Researcher: The target is a copper(I)-binding protein from Caulobacterales.

Its sequence: MNRFALAFAAALTFTAPAYAGDYRVGGIEIRHPWTRPARAGANGVGYLTLVNVGGKPVKLLMVQSPAARAVTVHQTSQEGGISSMRPVTGPLKIAPGASVAFAPGGYHLMLTGLTRAQAVGGKVPLTLVFDGGRRIRIELAVESGAPKAGAAPAAADPMADMHHDH

The starting minibinder: QLPVPRFPKGLDVDEIFIAASAFAAKIVDAKDPFAMEFKFNKKKGIIRAIYYDKSGKRRIKDFKAKEVDEEELLQ

Co-folded model of the target and the binder:
């Protein structure tokens, strides 16, 4: 009968929450890449967080996707009841240990001319091109997005989403 | 007749600008339709596009934006 106190190595070492879609390559971490549903031929949006976990500055030079005619970086801001969207021209610089969030109301990717419809559960391929010859392939997860404001329970007709493009 | 951009209620500001940029690219003679700047005054319902035309001249074009119920979008 063995009563030795064992390695209580807490057999359930608490596992950190898994972040679906996270990527880590070459000192760059990309967190929660996502997009909204969209129709073919429409424009789309992309969100993610870029983290420089390396010791040197990095620059995002461009983003490419076979699912769109072009991918460009824009920044939204709001001041005094006026919202603005400006293109981000030139490389997006990320200092060592810094992060840049692409989130609603801030930076976003604009995917111009989607080649096919994007439905919840689908994926959109991207290639992020950094300085130093670094290319990182990721997928945006197509998600339903933020909750609707002011929705009433009785007004939520599930068949309303089945209406056509007209 | 000139179309007025119509948006469903509940769009966030990025969704409004993405739709506005697509609409403006069809209407204006921008040198680079990806380099346009937009301003939105929600209280007045006005979207302002700021761009350089193909001759390199800075232009401003205002659109009256209309938020509509989903039923009106199906017309």
């Amino acid at each position: 009968m063995n009563r030795f106190a064992l390695a209580f190595a807490a057999a359930l070492t608490f596992t950190a929450p898994a972040y679906a879609g996270d990527y880590r390559v070459g000192g760059i971490e990309i967190r929660h890449p996502w997009t909204r549903p969209a129709r073919a031929g429409a424009n789309g949006v992309g969100y993610l967080t870029l983290v420089n976990v390396g010791g040197k500055p990095v620059k995002l030079l461009m983003v490419q996707s076979p699912a769109a005619r072009a991918v460009t970086v824009h920044q939204t801001s709001q001041e005094g009841g006026i919202s603005s969207m400006r293109p981000v021209t030139g490389p997006l610089k990320i200092a060592p240990g810094a992060s840049v969030a692409f989130a609603p109301g801030g930076y976003h990717l604009m995917l111009t001319g989607l080649t096919r419809a994007q439905a919840v559960g689908g994926k959109v391929p991207l290639t992020l091109v950094f300085d130093g010859g670094r290319r990182i392939r990721i997928e945006l997860a197509v998600e339903s997005g933020a909750p609707k404001a002011g929705a009433a329970p009785a007004a939520a007709d599930p068949m309303a989403d089945m209406h056509h493009d007209h | 007749q000139l179309p007025v951009p119509r948006f469903p209620k509940g769009l966030d500001v990025d969704e409004i600008f993405i739709a506005a940029s697509a609409f403006a690219a069809k209407i204006v003679d921008a040198k680079d339709p990806f380099a346009m700047e937009f301003k939105f005054n929600k209280k007045k319902g006005i979207i302002r596009a700021i761009y350089y035309d193909k001759s390199g001249k800075r232009r401003i074009k205002d659109f009256k934006a209309k938020e509509v119920d989903e039923e009106e979008l199906l017309q």

Where do they meet?

Modeller: Mostly on the target's strands, including V45, Y47, T76, I82 to P87, H108 and M110, with loop residues such as R36 and P104. The binder presents its first helix, its first strand and nearby loops. Every structure and outcome here is predicted, and none is measured.

Researcher: Binder F34 rests against target A70, T72 and T112, and F40 pairs backbones with target S83. Is the F34->L, F40->Y variant likely to gain or lose affinity?

Modeller: It is predicted to gain, and becomes the template, the design that subsequent substitutions build on. L34 leaves target A70 but keeps T72, T112 and a backbone hydrogen bond to H74, while Y40 keeps the pairing. Leucine may fit more easily, though either substitution could be responsible.

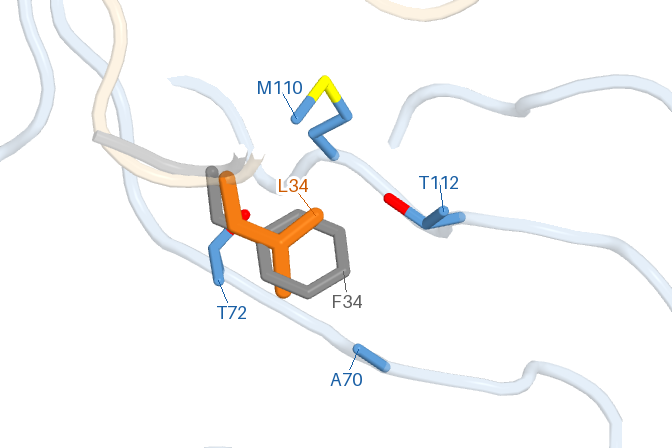
F34->L beside target A70, T72, M110 and T112, with the old side chain gray, the new one orange and target residues blue. Only one of the repeated predictions is pictured each time, with dashes for its possible hydrogen bonds; some don't hold up in repeat predictions, and the text doesn't count them.

Researcher: Binder E15 forms a salt bridge with target R36, and I18 lies against target N43, V45 and M110. After E15->R and I18->K, does the binder attach better?

Modeller: No, it is predicted to attach far less well. Neither new residue holds a contact, the pose shifts, and binder D12 and D14 lose interactions too. Target R36 probably repels the arginine, and a charged lysine suits the nonpolar patch poorly.

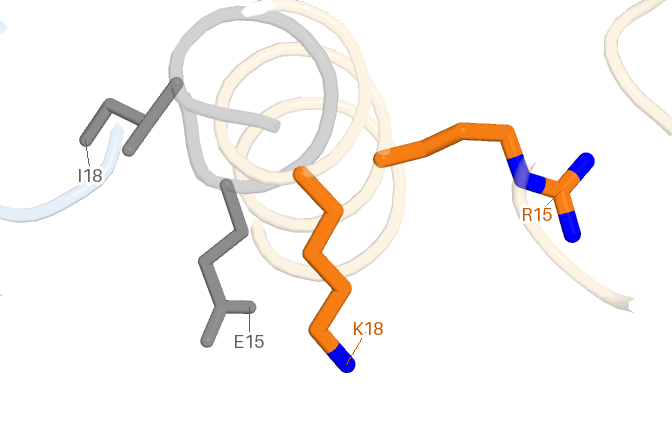
E15->R and I18->K, with the old binder overlaid on the new pose.

Researcher: Binder M36 grazes target H74, M85 and P87, while E70 has no stable contact. Are M36->Y and E70->R likely to reinforce the interaction?

Modeller: No, they are predicted to undermine it. Y36 grazes the same residues and R70 stays free, so the contacts don't explain the loss.

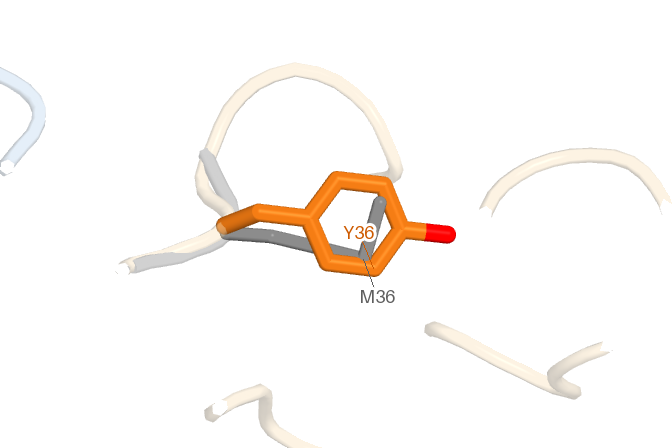
M36->Y, with the old binder overlaid on the new pose.

Researcher: Binder P5 has no lasting contact, and D12 forms a salt bridge with target R36. Is binding better with P5->D and D12->N?

Modeller: Yes, predicted binding improves, and this becomes the template. The pose shifts, and N12 trades the salt bridge for a hydrogen bond to target Y47. The neutral amide may seat this loop better, although D5, still without a partner, could contribute indirectly.

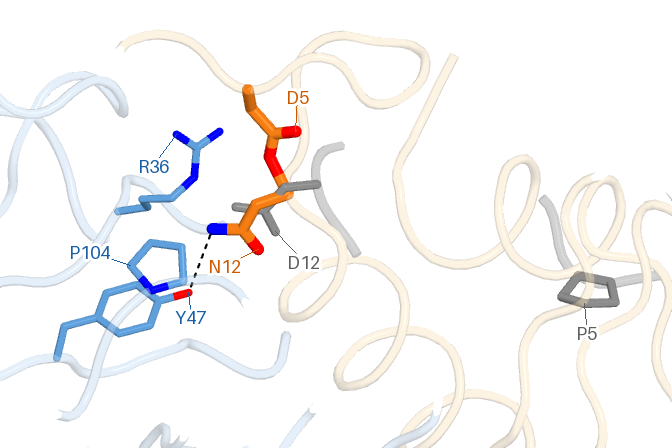
D12->N and P5->D, with target R36, Y47 and P104.

Researcher: Binder I18 covers target N43, G44, V45 and M110, and M36 sits at the rim. Would I18->V with M36->A gain or lose affinity?

Modeller: Neither; predicted affinity holds, so the template stays. V18 keeps isoleucine's contacts, suggesting that a smaller branched side chain suffices. The pose shifts, and binder A36, V13 and L34 lose touch with target H74, T76 and T72, respectively.

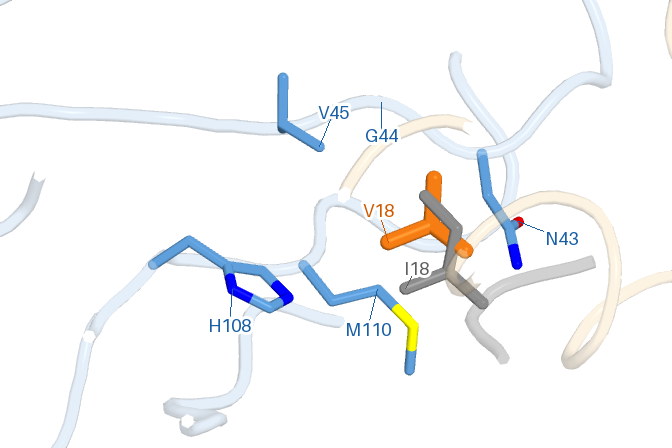
I18->V beside target N43, G44, V45, H108 and M110.

Researcher: Binder Y52, on the second strand, has no stable contact. With Y52->E alongside M36->A at the rim, does the binder attach better?

Modeller: No, modelled attachment is about as before. E52 stays free and A36 skims target M85 and P87. Binder D14 gains packing against target Y47, while L34 loses target T72. Methionine's light contacts appear dispensable.

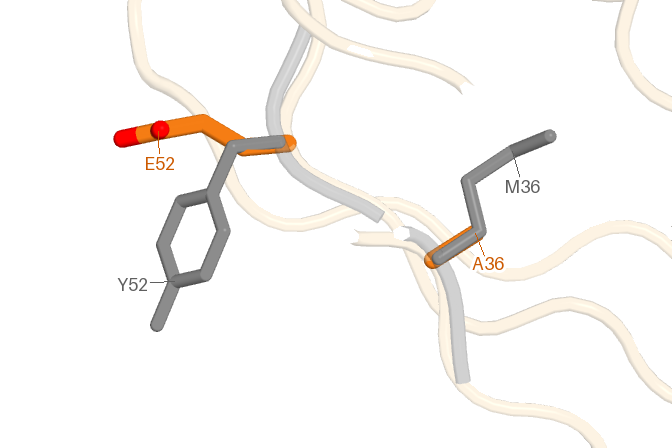
M36->A and Y52->E on the binder.

Researcher: Neither binder D32, in a loop, nor F63, on the third strand, engages the target. Would D32->N and F63->L reinforce the interaction?

Modeller: No, it is expected to stay as is, probably because neither replacement engages the target either.

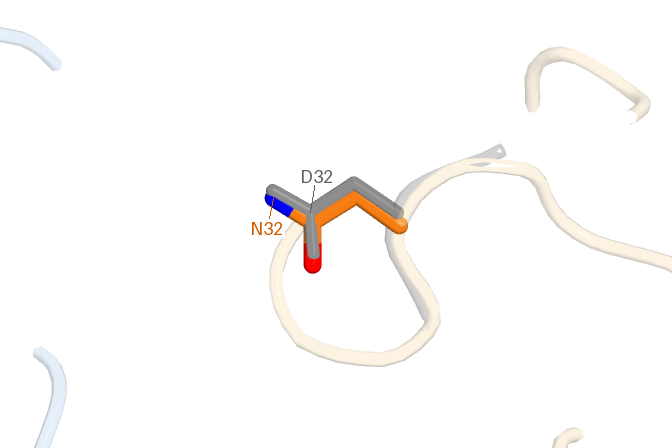
D32->N on the binder.

Researcher: Binder N12 hydrogen-bonds to target Y47, and L34 leans on target T72 and T112. Is binding better with N12->D and L34->G?

Modeller: No, it is predicted to be worse. D12 returns to target R36, and G34 makes only backbone hydrogen bonds, to target T72 and H74. Binder S21 gains a hydrogen bond to target N43, while I18 loses its own and leaves target V45. Losing leucine's packing, the Y47 bond or both may be the cause.

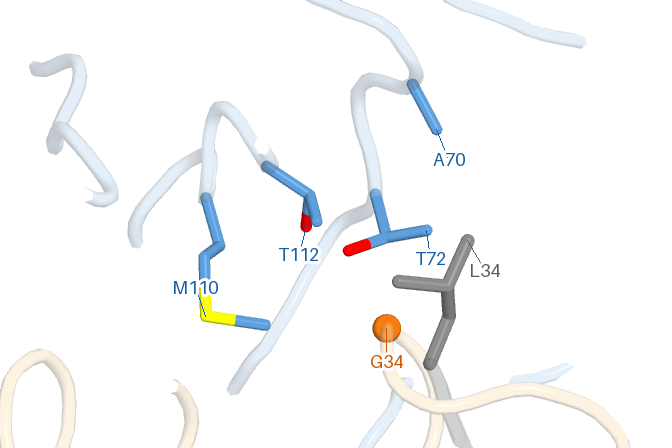
L34->G beside target A70, T72, M110 and T112.

Researcher: Binder A22 just reaches target N43, and A35 rests on target P87. Is the A22->E, A35->K variant likely to gain or lose affinity?

Modeller: Neither, by prediction. E22 forms a salt bridge with target R39 and contacts A42 and N43, while K35 only brushes P87. The effects may cancel, or a peripheral salt bridge may add little.

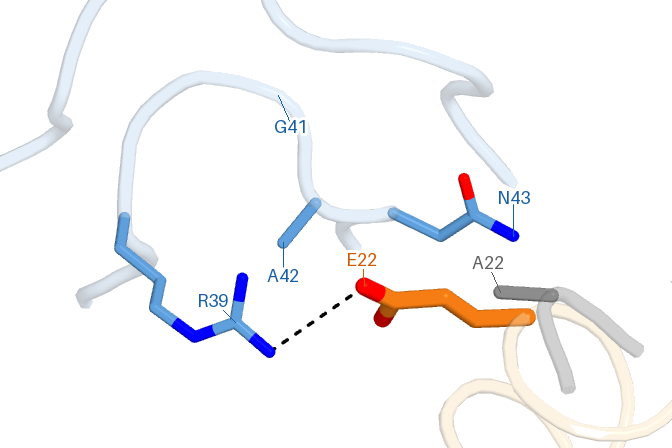
A22->E beside target R39, G41, A42 and N43.

Researcher: Binder S21 touches target M110, and L34 touches target T72 and T112. After S21->A and L34->N, does the binder attach better?

Modeller: No, predicted attachment is much the same. A21 still meets M110. N34 leaves T72 but keeps T112 and hydrogen-bonds to it, which may compensate for the lost packing.

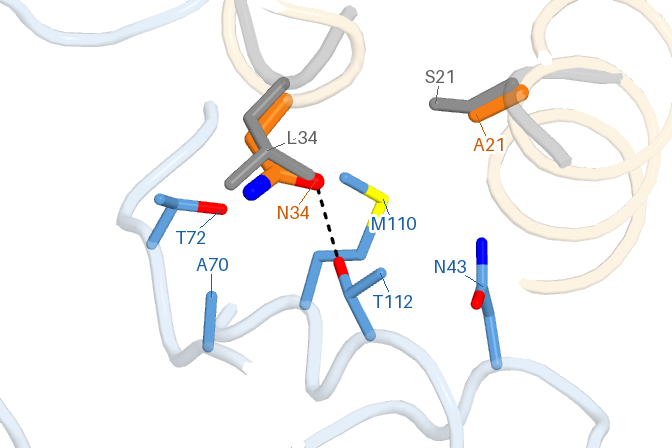
L34->N and S21->A, with target N43, A70, T72, M110 and T112.

Researcher: Binder A35 sits on target P87, and Y40 pairs with target S83. Are A35->E and Y40->F likely to reinforce the interaction?

Modeller: No, the computed interaction is about unchanged. Both contacts survive a shift in pose. Backbone pairing needs no tyrosine hydroxyl, which suggests that F34->L mattered more in the earlier gain.

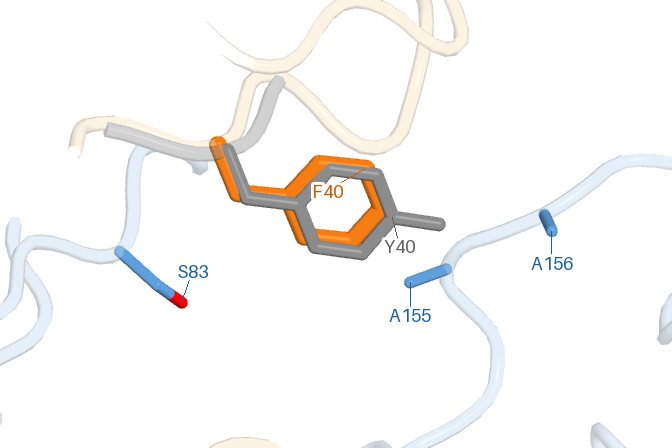
Y40->F with target S83, A155 and A156, the old binder overlaid on the new pose.

Researcher: Binder D14 hydrogen-bonds to target Y47, T76, H108 and the G105 backbone, while I18 covers the patch around target V45. Is binding better with D14->S and I18->W?

Modeller: No, predicted binding is far worse. S14 keeps only H108, W18 extends to target L111, and the pose shifts. New packing elsewhere, including binder N12 against target P104 and P147, doesn't rescue it. Serine is probably too short to sustain aspartate's network, and tryptophan's bulk may also hurt.

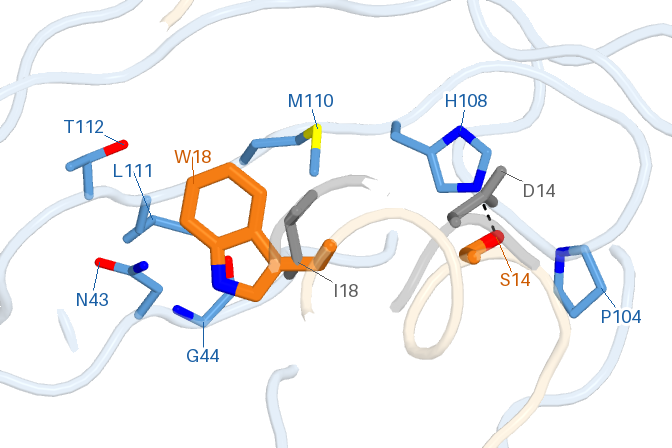
I18->W and D14->S, with target N43, G44, P104, H108, M110 and L111.

Researcher: Binder Q1 has no stable contact, and K42 grazes target G81. Would Q1->G with K42->S gain or lose affinity?

Modeller: Affinity is expected to hold. Neither new loop residue engages the target, so the glancing contact seems unimportant.

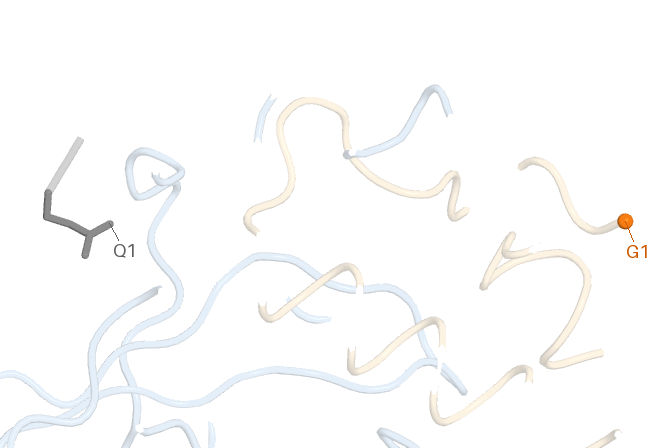
Q1->G, with the old binder overlaid on the new pose.

Researcher: Binder K39 hydrogen-bonds to target S84, and L73, on the second helix, brushes target R39. After K39->E and L73->R, does the binder attach better?

Modeller: No, it is modelled to attach about as before. E39 gives up the hydrogen bond and lies against target I82, while R73 puts a like charge near R39. Water may screen that repulsion at the edge of the site.

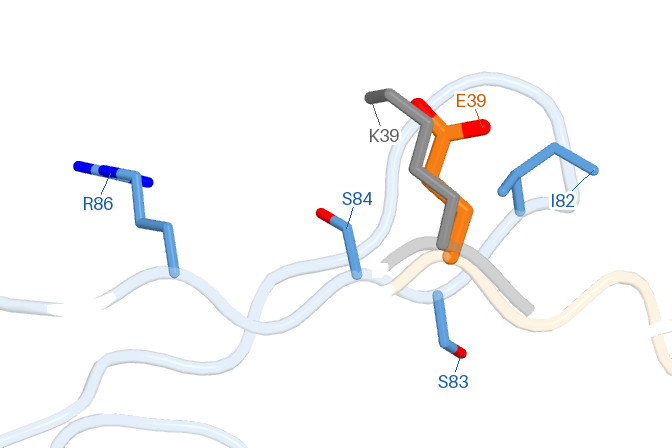
K39->E beside target I82, S83, S84 and R86.

Researcher: Binder D14 holds its polar network around target Y47 and H108, and N41 touches target I82. Would D14->F and N41->W reinforce the interaction?

Modeller: No, they are predicted to undermine it severely. W41 still touches I82. F14 lies against target T76, A103, P104 and H108 in a shifted pose, but its ring cannot supply aspartate's hydrogen bonds, which is the likely cost.

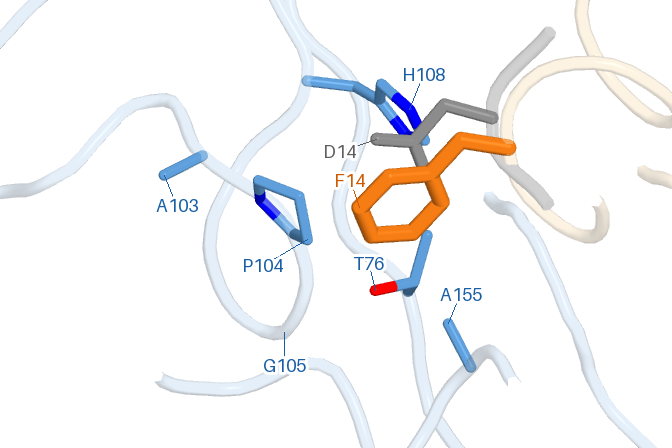
D14->F with target T76, A103, P104, G105 and H108, the old binder overlaid on the new pose.

Researcher: Binder I18 meets target V45 and M110, and L34 meets target T72 and T112. Is binding better with I18->V and L34->N together?

Modeller: No, predicted binding is about the same. V18 preserves isoleucine's contacts, and N34 hydrogen-bonds to T112 and touches M110. Each again seems an adequate stand-in.

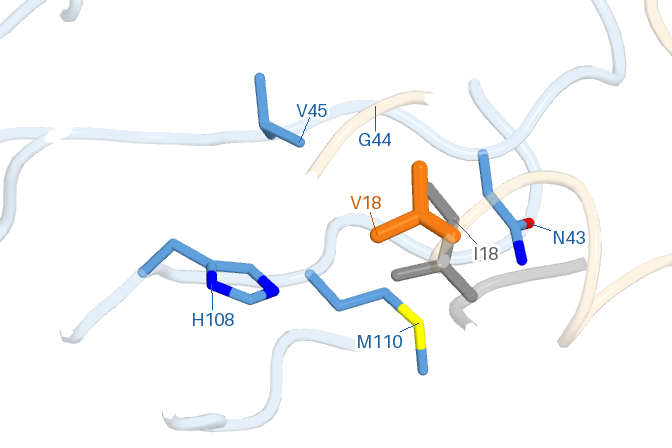
I18->V with target N43, G44, V45, H108 and M110.

Researcher: Binder V4 has no lasting contact, and L73 skims target R39. Is the V4->I, L73->Y variant likely to gain or lose affinity?

Modeller: Neither; computed affinity holds, although the pose shifts. I4 stays free and Y73 only skims R39, so the added bulk apparently finds little to grip.

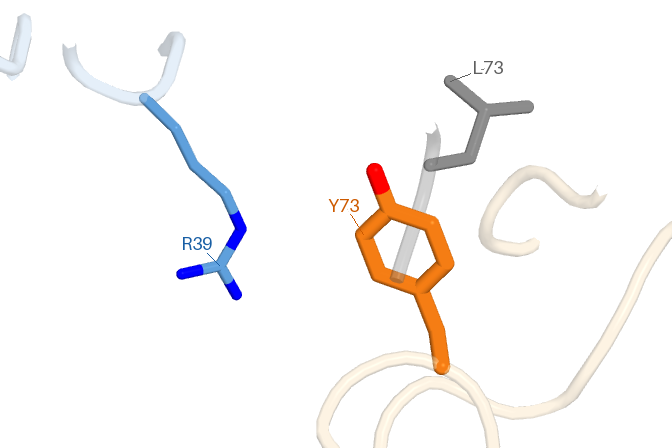
L73->Y with target R39, the old binder overlaid on the new pose.

Researcher: Binder E37 forms a salt bridge with target R86, and D14 bonds into the target's polar cluster. After D14->F and E37->R, does the binder attach better?

Modeller: No, predicted attachment is far weaker. F14 contacts target V45, Y47, P104 and H108 without hydrogen bonds, and R37 faces the like charge of R86. Binder V13 and I18 also lose interactions. Repulsion may contribute, but every variant lacking D14 fares far worse, pointing to its lost network.

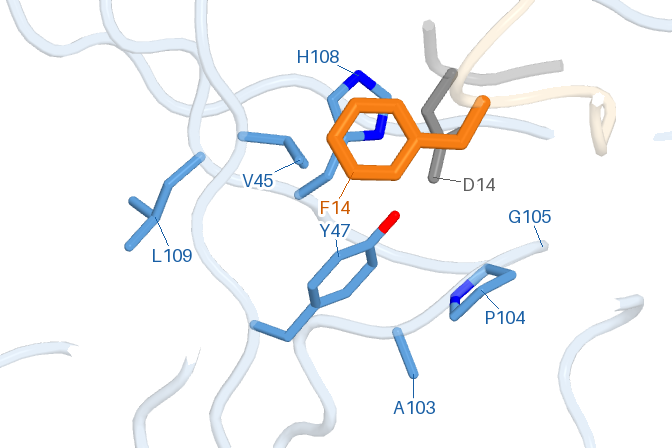
D14->F beside target V45, Y47, A103, P104, G105 and H108.

Researcher: Which design comes out best overall?

Modeller: The template carrying P5->D, D12->N, F34->L and F40->Y. It is predicted to bind far better than the start, with a confidently modelled interface.

Its sequence: QLPVDRFPKGLNVDEIFIAASAFAAKIVDAKDPLAMEFKYNKKKGIIRAIYYDKSGKRRIKDFKAKEVDEEELLQ

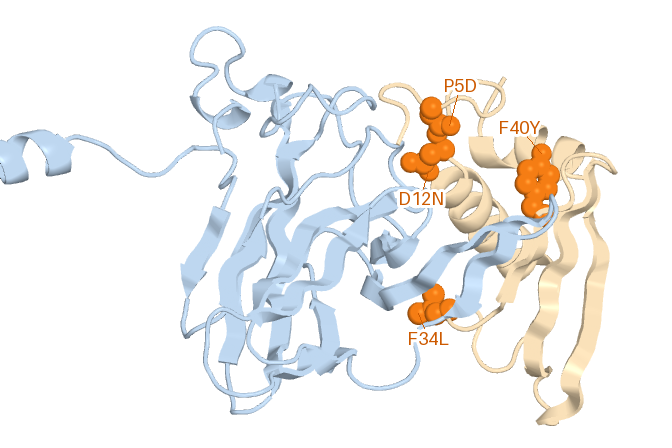
The final complex, with the target pale blue, the binder pale orange and side chains that differ from the start as orange spheres.

Researcher: What does this target want from a binder?

Modeller: On the binder's first helix, the predictions favor aspartate at 14, bonding to target Y47, T76, G105 and H108, and isoleucine or valine at 18, against target V45 and M110. They also favor keeping binder E15 and E37 opposite target R36 and R86. These are inferences, since substitutions come in pairs.

In the binder's loops, the favored design has asparagine at 12, reaching target Y47, and leucine at 34, against target T112, where asparagine also serves. Binder positions 38 and 40 pair backbones with target M85 and S83, with phenylalanine or tyrosine acceptable at 40. Binder F17 lies on that same strand, though no variant tests it.

The predictions argue against replacing binder D14, against positive charge at 15, 18 or 37, and against tryptophan at 18, glycine at 34 and the M36->Y, E70->R pair. Most other peripheral substitutions, even one adding a salt bridge, leave predicted binding about where it is.